Engineer: The target is a DUF2190 family protein from Dethiosulfovibrio, possibly just one domain of it, and the binder is an antibody Fv.

Target sequence: MRTYVEIGGRMDYTPTEDVSVDDVVVLGGRIGVATTDIPAGKMGVLAVVGVFRLPAVTGTAFAPGEALYWDASAGSLTRDGTGNKPLAGYAWTPKVASANFGEVKID

Starting binder: VH: EVQLVESGGGLVQPGGSLRLSCAASGFTVGSFAMHWVRQAPGKGLEWVAVVRPLRGTTNYADSVKGRFTISADTSKNTAYLQMNSLRAEDTAVYYCSRRYRQGARGMGYWGQGTLVTVSS VL: DIQMTQSPSSLSASVGDRVTITCRASQDTDNKLAWYQQKPGKAPKLLIYSDSTLQSGVPSRFSGSRSGTDFTLTISSLQPEDFATYYCQQSDLSTYPATFGQGTKVEIK

Structure prediction before any mutation:
């Protein structure tokens, strides 16, 4: 198969600044999640596919399948994609408005 | 924007206990390590403790291990410092702080502090 | 534990002077250093993080450098608003302990 390269669940990543475990890393229009600490200038691995429980805005409910974006300055998932926020993925399970976390399928 | 507001300071006798709060706004506490730093009157800065709320990992300065407990309540967007067996040398202004952003090894955001006085 | 020895403990200088402040770590590690400015009655203000990266809004007269276990904050031309106490701080990548230097008070000569 000439077009297939790999499963695509993880990607190599060499940060310009330190990355800590569980950090959400913005990758242009998408995100990955660090599964280990990655020092600046060292190659590490990001998880780029899967269901992740991440902090989320309060006051807004998520329904399964809704598009979710990452607000890097607030450190949270949001339905509000304005301001060129990267797409995090799609809500995996419901989130009630008062909850401060959500489950997102990153793809 | 990002704000950190400490509360809970006051006068307490040696051997007493006090719980400090750090109410955060403009960001989700779960996504960032939260620190406590203290400064005794006329003295320098002393790092006290850190918590990463999502993983629940903590660390403490040797001077407070076994007496202080740092925690966070992500549902209230608030970090806490439970201080037990207080001593006169714990008298200080206590700041909560957060690093500037992911990848930055520096505390870019600070509250205005809350004074704890341990005196008979 | 890494100990930070900051020097001098105080200095007197005039506006326009070049000022250097040093911190020495007790061990050579990959830990990064931050520099803070503090004025009386105020919370510390981050100047430099990750050894040499200038925080947004901080004047370019401030710079940081590293050589092994020796870290230097330089103010190339001291201004009236720069009279304050300066602290270094070293920390690891994760939630390991952060260690502050003892501070350097910069006073008007």
């Amino acid at each position: 198969m000439r077009t297939y390269v790999e499963i695509g669940g993880r990607m190599d990543y060499t940060p310009t600044e330190d990355v800590s475990v569980d950090d959400v890393v913005v990758l242009g229009g998408r995100i990955g999640v660090a599964t280990t600490d990655i020092p600046a200038g060292k190659m590490g691995v990001l998880a780029v596919v899967g269901v992740f429980r991440l902090p989320a805005v309060t006051g807004t409910a998520f329904a399964p399948g809704e598009a979710l974006y990452w607000d890097a300055s607030a450190g949270s998932l949001t339905r509000d994609g304005t301001g060129n926020k990267p797409l995090a993925g799609y809500a995996w399970t419901p989130k009630v408005a008062s909850a401060n976390f959500g489950e997102v399928k990153i793809d | 924007e990002v704000q950190l507001v400490e509360s809970g300071g006051g006068l307490v006798q040696p051997g007493g206990s006090l719980r400090l709060s750090c109410a955060a706004s403009g960001f989700t506490v779960g996504s960032f390590a939260m620190h406590w730093v203290r400064q005794a009157p006329g003295k320098g800065l002393e790092w006290v403790a850190v918590v990463r709320p999502l993983r629940g990992t903590t660390n403490y300065a040797d001077s407070v291990k076994g007496r202080f407990t740092i925690s966070a309540d992500t549902s209230k967007n608030t970090a806490y410092l439970q201080m037990n067996s207080l001593r006169a040398e714990d008298t200080a202004v206590y700041y909560c702080s957060r690093r500037y952003r992911q990848g930055a090894r520096g505390m870019g955001y600070w509250g205005q502090g809350t004074l704890v006085t341990v005196s008979s | 534990d890494i100990q930070m020895t900051q020097s001098p403990s105080s200095l007197s200088a005039s506006v326009g002077d070049r000022v250097t402040i040093t911190c020495r770590a007790s061990q050579d590690t990959d830990n990064k250093l931050a520099w803070y400015q503090q004025k009386p009655g105020k919370a510390p203000k981050l100047l430099i993080y990750s050894d040499s990266t200038l925080q947004s809004g901080v004047p370019s007269r401030f710079s940081g450098s590293r050589s092994g276990t020796d870290f230097t904050l330089t103010i190339s031309s001291l201004q009236p608003e720069d009279f304050a106490t300066y602290y270094c701080q070293q920390s690891d990548l994760s939630t390991y302990p952060a260690t502050f230097g003892q501070g350097t008070k910069v006073e008007i000569k």

What does the site look like?

Analyst: One part is acidic, with E17, D18 and D37 in loops and D22 and D23 in a strand. Another is uncharged, around P55, A74, G75 and F101. Target residues carry no prefix, while H: and L: mark the binder's heavy and light chains, each numbered sequentially. All structures and outcomes here are computed predictions, judged at the interface, and none is measured.

Engineer: H:F27->T, in CDR-H1: keep or toss?

Analyst: Toss; predicted binding worsens. The phenylalanine rests against A74. With threonine, the pose is too uncertain to say what replaces that contact.

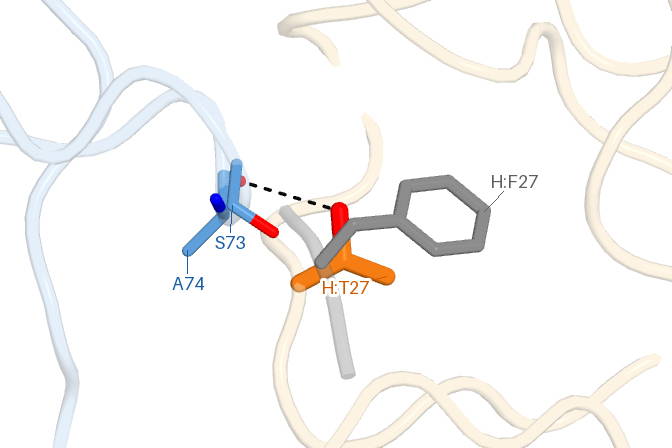
H:F27->T near S73 and A74, with the old side chain gray, the new one orange and target residues blue. In every panel, a dashed line is a polar contact in that particular model; the description keeps to bonds found in a majority of the models.

Engineer: Does L:L93->H, in CDR-L3, raise, lower or preserve binding?

Analyst: It raises predicted binding and enters the working design. Leucine lies against D18, D37 and P39, histidine only against D18. Elsewhere, H:Q102 gains a hydrogen bond to D23 and H:R55 stops packing on D22. A polar ring may suit this acidic surface, but the contacts don't clearly explain the gain.

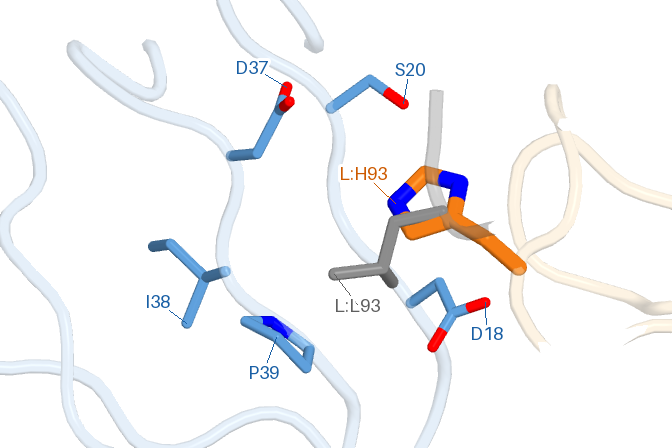
L:L93->H with D18, S20, D37, I38 and P39.

Engineer: Would the H:T28->Q mutant, in CDR-H1, bind less well than the working design?

Analyst: No, it is predicted to bind better, so the edit stays. Glutamine retains threonine's packing on P55 and its backbone hydrogen bond with A74, and adds a hydrogen bond to the backbone of A56. The longer side chain probably supplies the necessary reach.

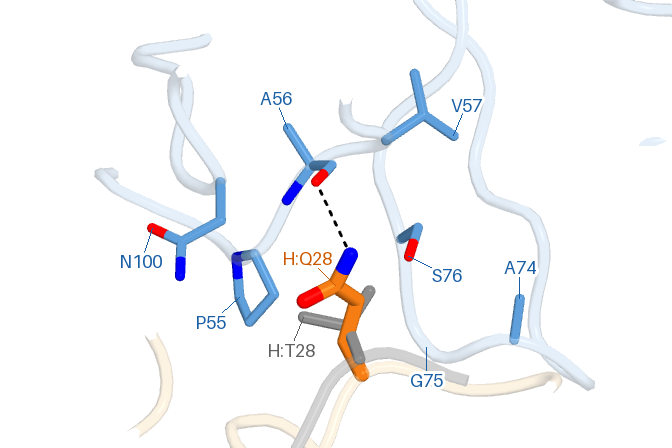
H:T28->Q among target residues including P55, A56 and A74.

Engineer: H:R105->Q, in CDR-H3: keep or toss?

Analyst: Toss; predicted binding worsens sharply. Arginine packs against D18 and forms a salt bridge with it, whereas neutral glutamine only grazes E17 and D18. The hydrogen bond from H:Q102 to D23 also goes. Losing a positive charge beside these carboxylates is the likely cost.

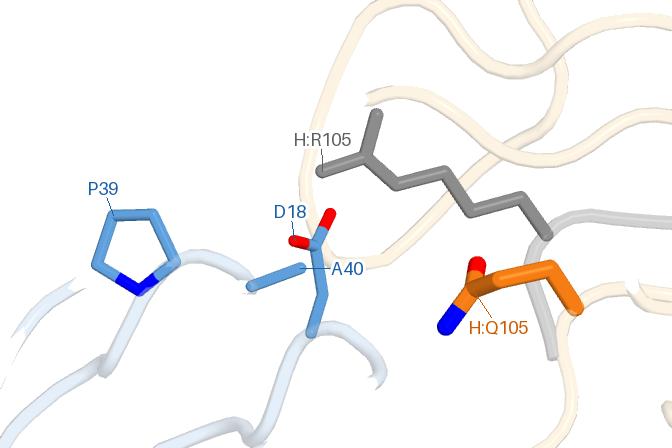
H:R105->Q with D18, P39 and A40.

Engineer: Does H:G30->A, in CDR-H1, raise, lower or preserve binding?

Analyst: It raises predicted binding, and the working design takes it. Glycine hardly reaches P55, while alanine settles against both P55 and F101. The added methyl group seems to fill a small hydrophobic gap.

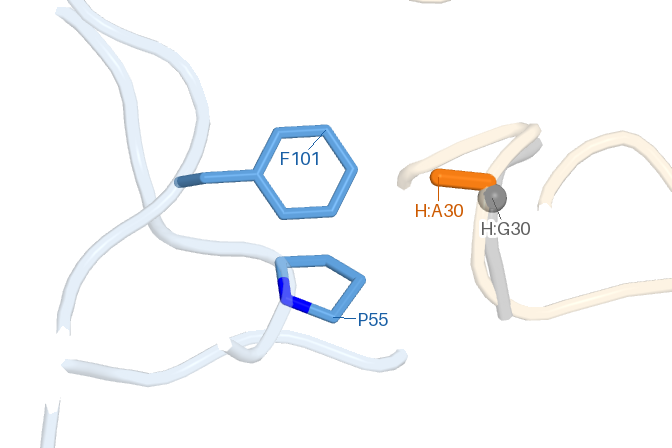
H:G30->A with P55 and F101.

Engineer: Would H:G103->E, in CDR-H3, bind less well?

Analyst: Yes, far less well in the prediction. Glycine here skims E17 and D18, and glutamate skims only E17. H:R101 loses its salt bridge to E17, H:R52 loses its hydrogen bond to the V21 backbone, and H:R55 switches from D22 to D37. New CDR-H1 packing on A56 and A74 doesn't compensate. An acid facing acids plausibly pushes the interface out of register.

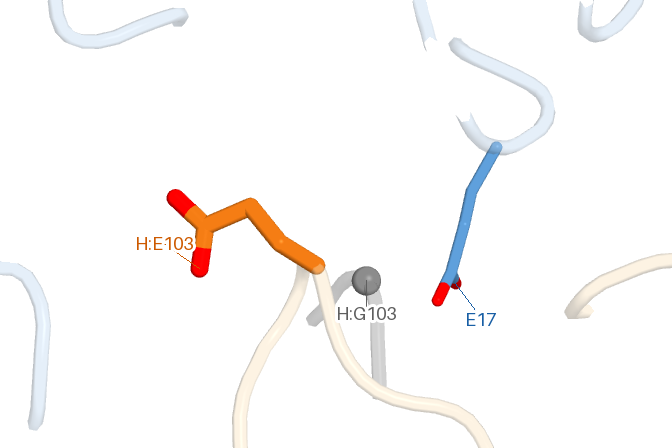
H:G103->E near E17, with the old binder laid onto the new pose.

Engineer: H:G103->E and H:G106->A in CDR-H3, together with L:H93->F: keep or toss?

Analyst: Toss; predicted binding is much worse. Histidine by now only brushes D18 and S20, while phenylalanine spreads over D18, V19, D37, I38 and P39. Position H:106 has no stable contact either way, H:103 stays marginal, and L:S94 loses a backbone hydrogen bond to D18. I suspect the glutamate, since it does badly alone, but the other edits can't be judged separately.

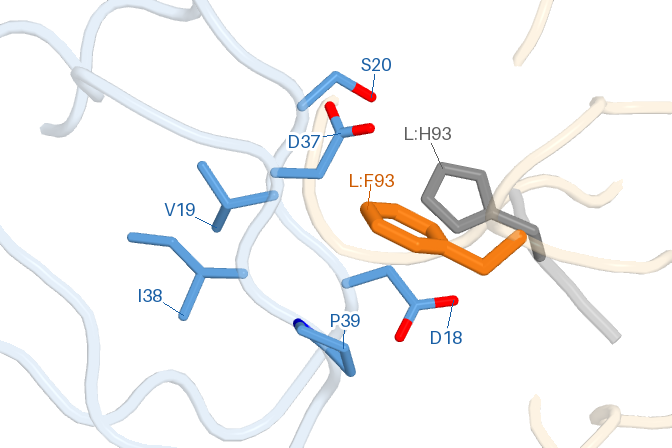
L:H93->F with D18, V19, S20, D37, I38 and P39.

Engineer: Does H:S31->G, in CDR-H1, raise, lower or preserve binding?

Analyst: It lowers predicted binding greatly. Serine sits against G75 and hydrogen-bonds to its backbone; glycine makes only glancing contact with P55 and G75. A target glycine leaves its backbone accessible, and a small hydroxyl appears well suited to meet it.

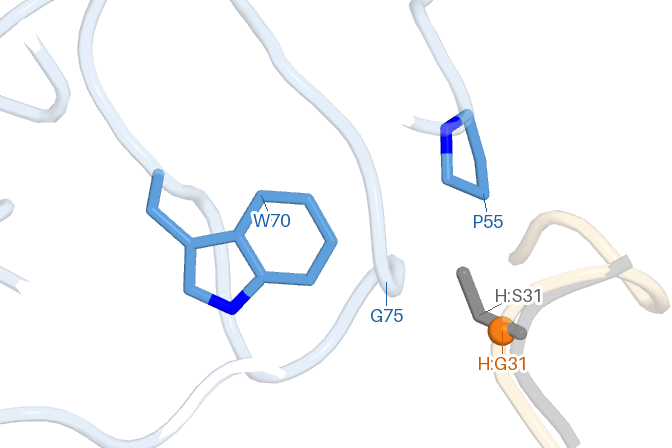
H:S31->G with P55, W70 and G75.

Engineer: Would H:L54->M and H:R55->K in CDR-H2, plus H:Q102->R in CDR-H3, bind less well?

Analyst: Yes, the prediction is much weaker binding. Position H:54 moves from F101 to P55. Lysine stays against V21 but pairs with D37 in place of D22. The new arginine keeps glutamine's packing on D23 and adds a salt bridge, yet H:R52 loses its own bridge to D23, and L:S94 its hydrogen bond to D18. The arginines may compete, though no edit is isolated.

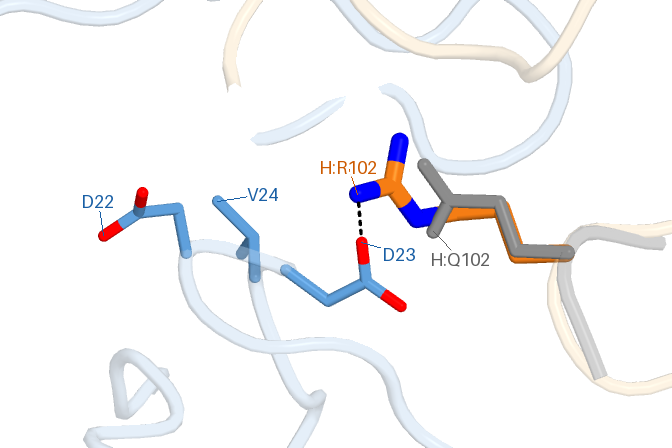
H:Q102->R with D22, D23 and V24.

Engineer: H:R105->Q again, now with H:A30 in place: keep or toss?

Analyst: Toss; predicted binding worsens. The salt bridge to D18 again gives way to a faint touch, and new packing of H:F32 on A74 doesn't make up for it.

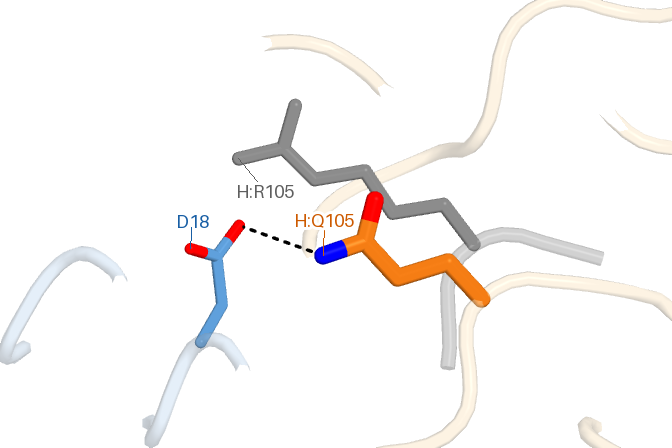
H:R105->Q beside D18.

Engineer: Does H:R105->N raise, lower or preserve binding?

Analyst: It lowers predicted binding. The shorter asparagine gives up the D18 salt bridge and finds no lasting contact, and L:S94 loses its hydrogen bond to D18. Both neutral amides fall short, suggesting that polarity can't replace arginine's charge and reach.

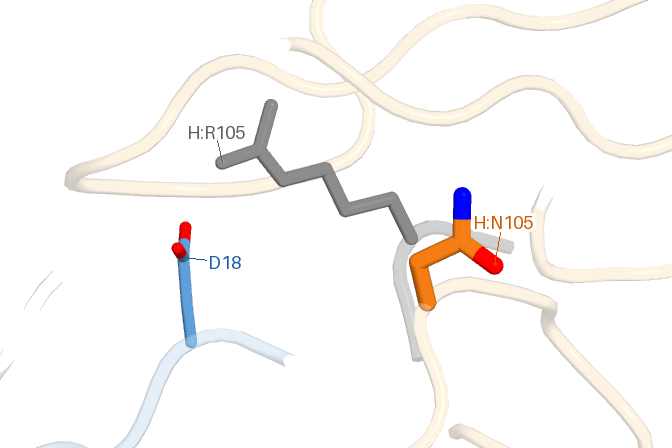
H:R105->N beside D18.

Engineer: Would H:F27->S, H:Q28->L and H:S31->I together bind less well?

Analyst: Yes, far less well by prediction. The original residues pack on A74, P55 and G75 and hydrogen-bond to the target's backbone. The mutant has no reliable pose, so its contacts are unknown. Leucine and isoleucine side chains can't form hydrogen bonds, which may contribute, as may losing the ring.

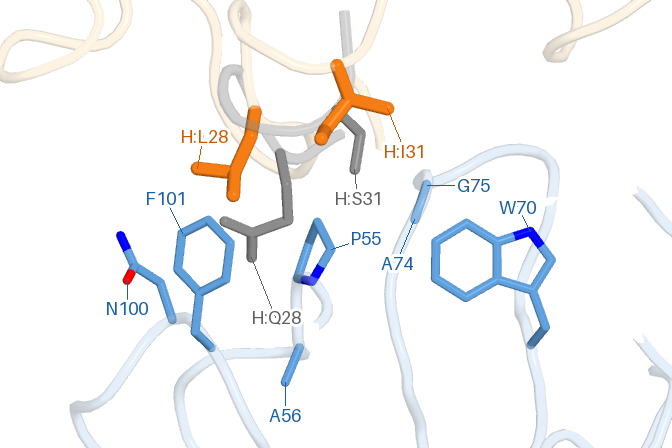
H:Q28->L and H:S31->I among target residues including P55, A56, A74 and G75.

Engineer: L:K32->R in CDR-L1, with L:H93->F and L:P97->L in CDR-L3: keep or toss?

Analyst: Keep; predicted binding improves, and all three join the working design. Lysine has no regular partner, but arginine packs on D18 and forms a salt bridge. Phenylalanine turns histidine's light touch into packing on D18, D37, I38 and P39. Position L:97 makes no steady contact before or after.

H:R105 trades its D18 bridge for a hydrogen bond to S20, and L:S94 lets go of D18. Meanwhile H:R99 pairs with D23 and L:Y49 hydrogen-bonds to E17. Charge pairing and broader packing could both help, but the credit belongs to the set.

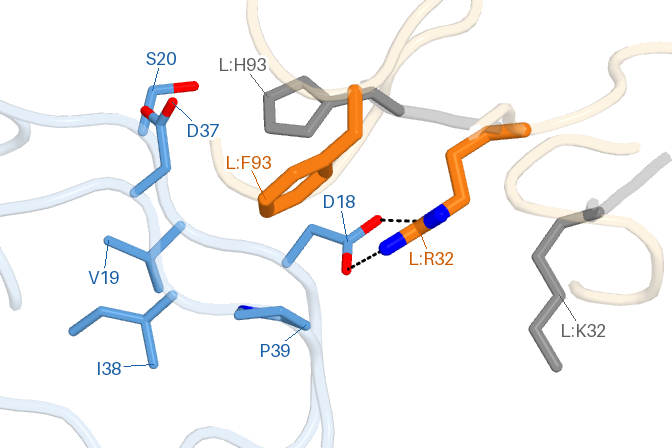
L:H93->F and L:K32->R with D18, V19, S20, D37, I38 and P39.

Engineer: Does H:F27->Q, with H:R99->S and H:G103->P in CDR-H3, raise, lower or preserve binding?

Analyst: It lowers predicted binding sharply. Glutamine still meets A74, but serine abandons the D23 salt bridge. Proline grazes S20 and D23, where glycine grazes D18. H:R101 loses E17 to H:R105, which leaves S20. Despite new contacts with A56 and S73, lost charge and a stiffer loop could both be costly; their shares are unknown.

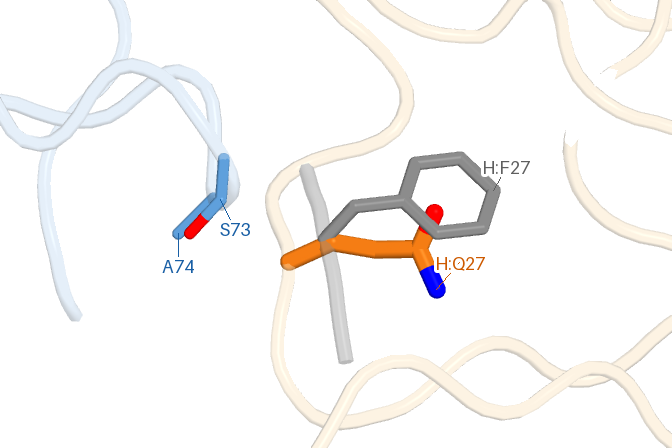
H:F27->Q near S73 and A74.

Engineer: Would H:L54->S, H:R101->G in CDR-H3 and L:S50->A in CDR-L2 bind less well?

Analyst: Yes, less well as modelled. Position H:54 exchanges packing on F101 for a slight touch of D22, glycine forfeits the E17 salt bridge, and L:50 loses its faint contact with D18. Packing by H:Q102 on D23 and L:R32 on D18 also disappears. The smaller side chains probably leave too little against the target.

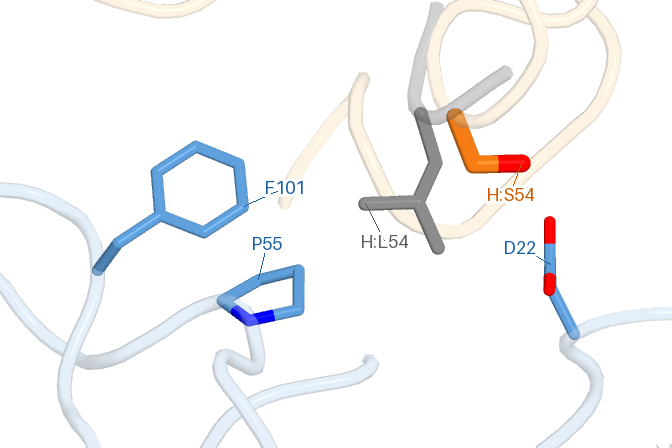
H:L54->S with D22, P55 and F101.

Engineer: H:F27->K on its own: keep or toss?

Analyst: Toss; predicted binding falls a long way. Lysine still packs on A74, but H:Q28 loses both its P55 packing and its backbone hydrogen bond with A74, while H:L54 picks up P55. Touching A74 seems insufficient, and I infer that the ring also holds CDR-H1 in shape.

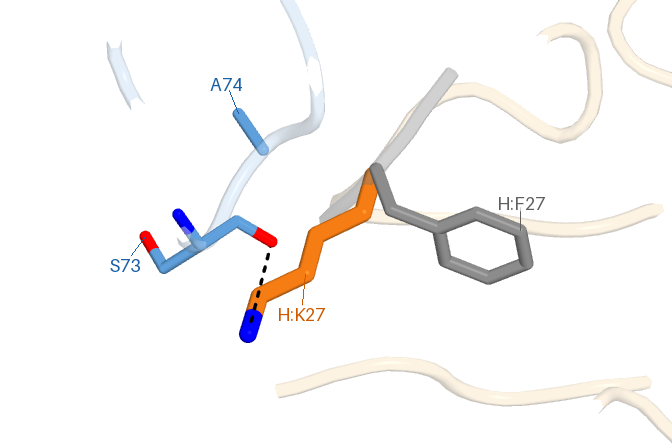
H:F27->K near S73 and A74.

Engineer: Does L:S50->R and L:T53->S in CDR-L2, with L:F93->L, raise, lower or preserve binding?

Analyst: It roughly preserves predicted binding, so the working design stands. Where serine barely reaches D18, arginine forms a salt bridge with E17, hydrogen-bonds to the T16 backbone and packs on A40. H:R55 adds packing on D22. However, L:53 loses its slight touch of E17, and leucine retains only P39 from phenylalanine's patch. Gains and losses may cancel.

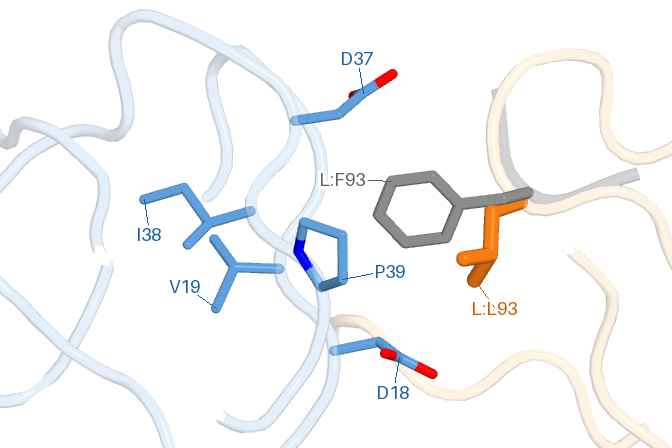
L:F93->L with D18, V19, D37, I38 and P39.

Engineer: Would H:Q102->M bind less well?

Analyst: No, about as well in the prediction, and glutamine stays. Both side chains lie against D23, and H:R55 gains packing on D22. In this design, the position seems to contribute through shape more than through its amide.

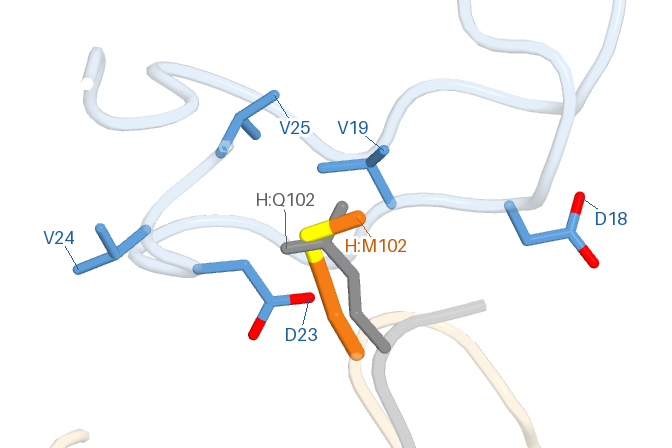
H:Q102->M with D18, V19, D23, V24 and V25.

Engineer: Which design is best overall?

Analyst: The one carrying H:T28->Q, H:G30->A, L:K32->R, L:L93->F (by way of histidine) and L:P97->L. It is predicted to bind far better than the start, with a confidently modelled interface.

Final sequence: VH: EVQLVESGGGLVQPGGSLRLSCAASGFQVASFAMHWVRQAPGKGLEWVAVVRPLRGTTNYADSVKGRFTISADTSKNTAYLQMNSLRAEDTAVYYCSRRYRQGARGMGYWGQGTLVTVSS VL: DIQMTQSPSSLSASVGDRVTITCRASQDTDNRLAWYQQKPGKAPKLLIYSDSTLQSGVPSRFSGSRSGTDFTLTISSLQPEDFATYYCQQSDFSTYLATFGQGTKVEIK

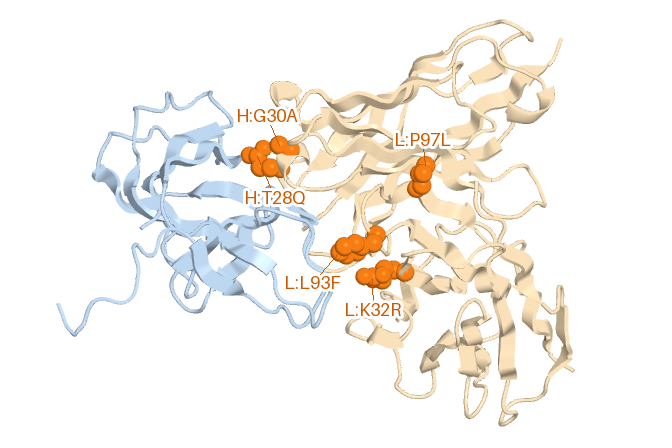
The whole final complex, with the target pale blue, the binder pale orange and side chains that differ from the start as orange spheres.

Engineer: What does this target want from a binder?

Analyst: On the acidic side, the predictions favor well-placed arginines: H:R101 at E17, L:R32 at D18, H:R55 at D22, and H:R52 and H:R99 at D23. They also favor H:R105, although its replacements all come from designs where it pairs with D18 instead of S20. L:F93 covers the patch from D37 to P39, with its individual benefit unresolved, and H:102 accepts glutamine or methionine.

On the uncharged side, they favor close fit and hydrogen bonds to the target's backbone: an aromatic ring at H:27, a long amide at H:28 for A56, a methyl at H:30 for P55 and F101, and a small hydroxyl at H:31 for G75. Hydrophobic H:L54 also rests on F101.

The predictions argue against an acid at H:103, neutral amides at H:105, and removing the H:27 ring or H:31 hydroxyl. They give no reason to add positive charge indiscriminately, since mutants with a new salt bridge can fare no better, or worse, when existing contacts are lost.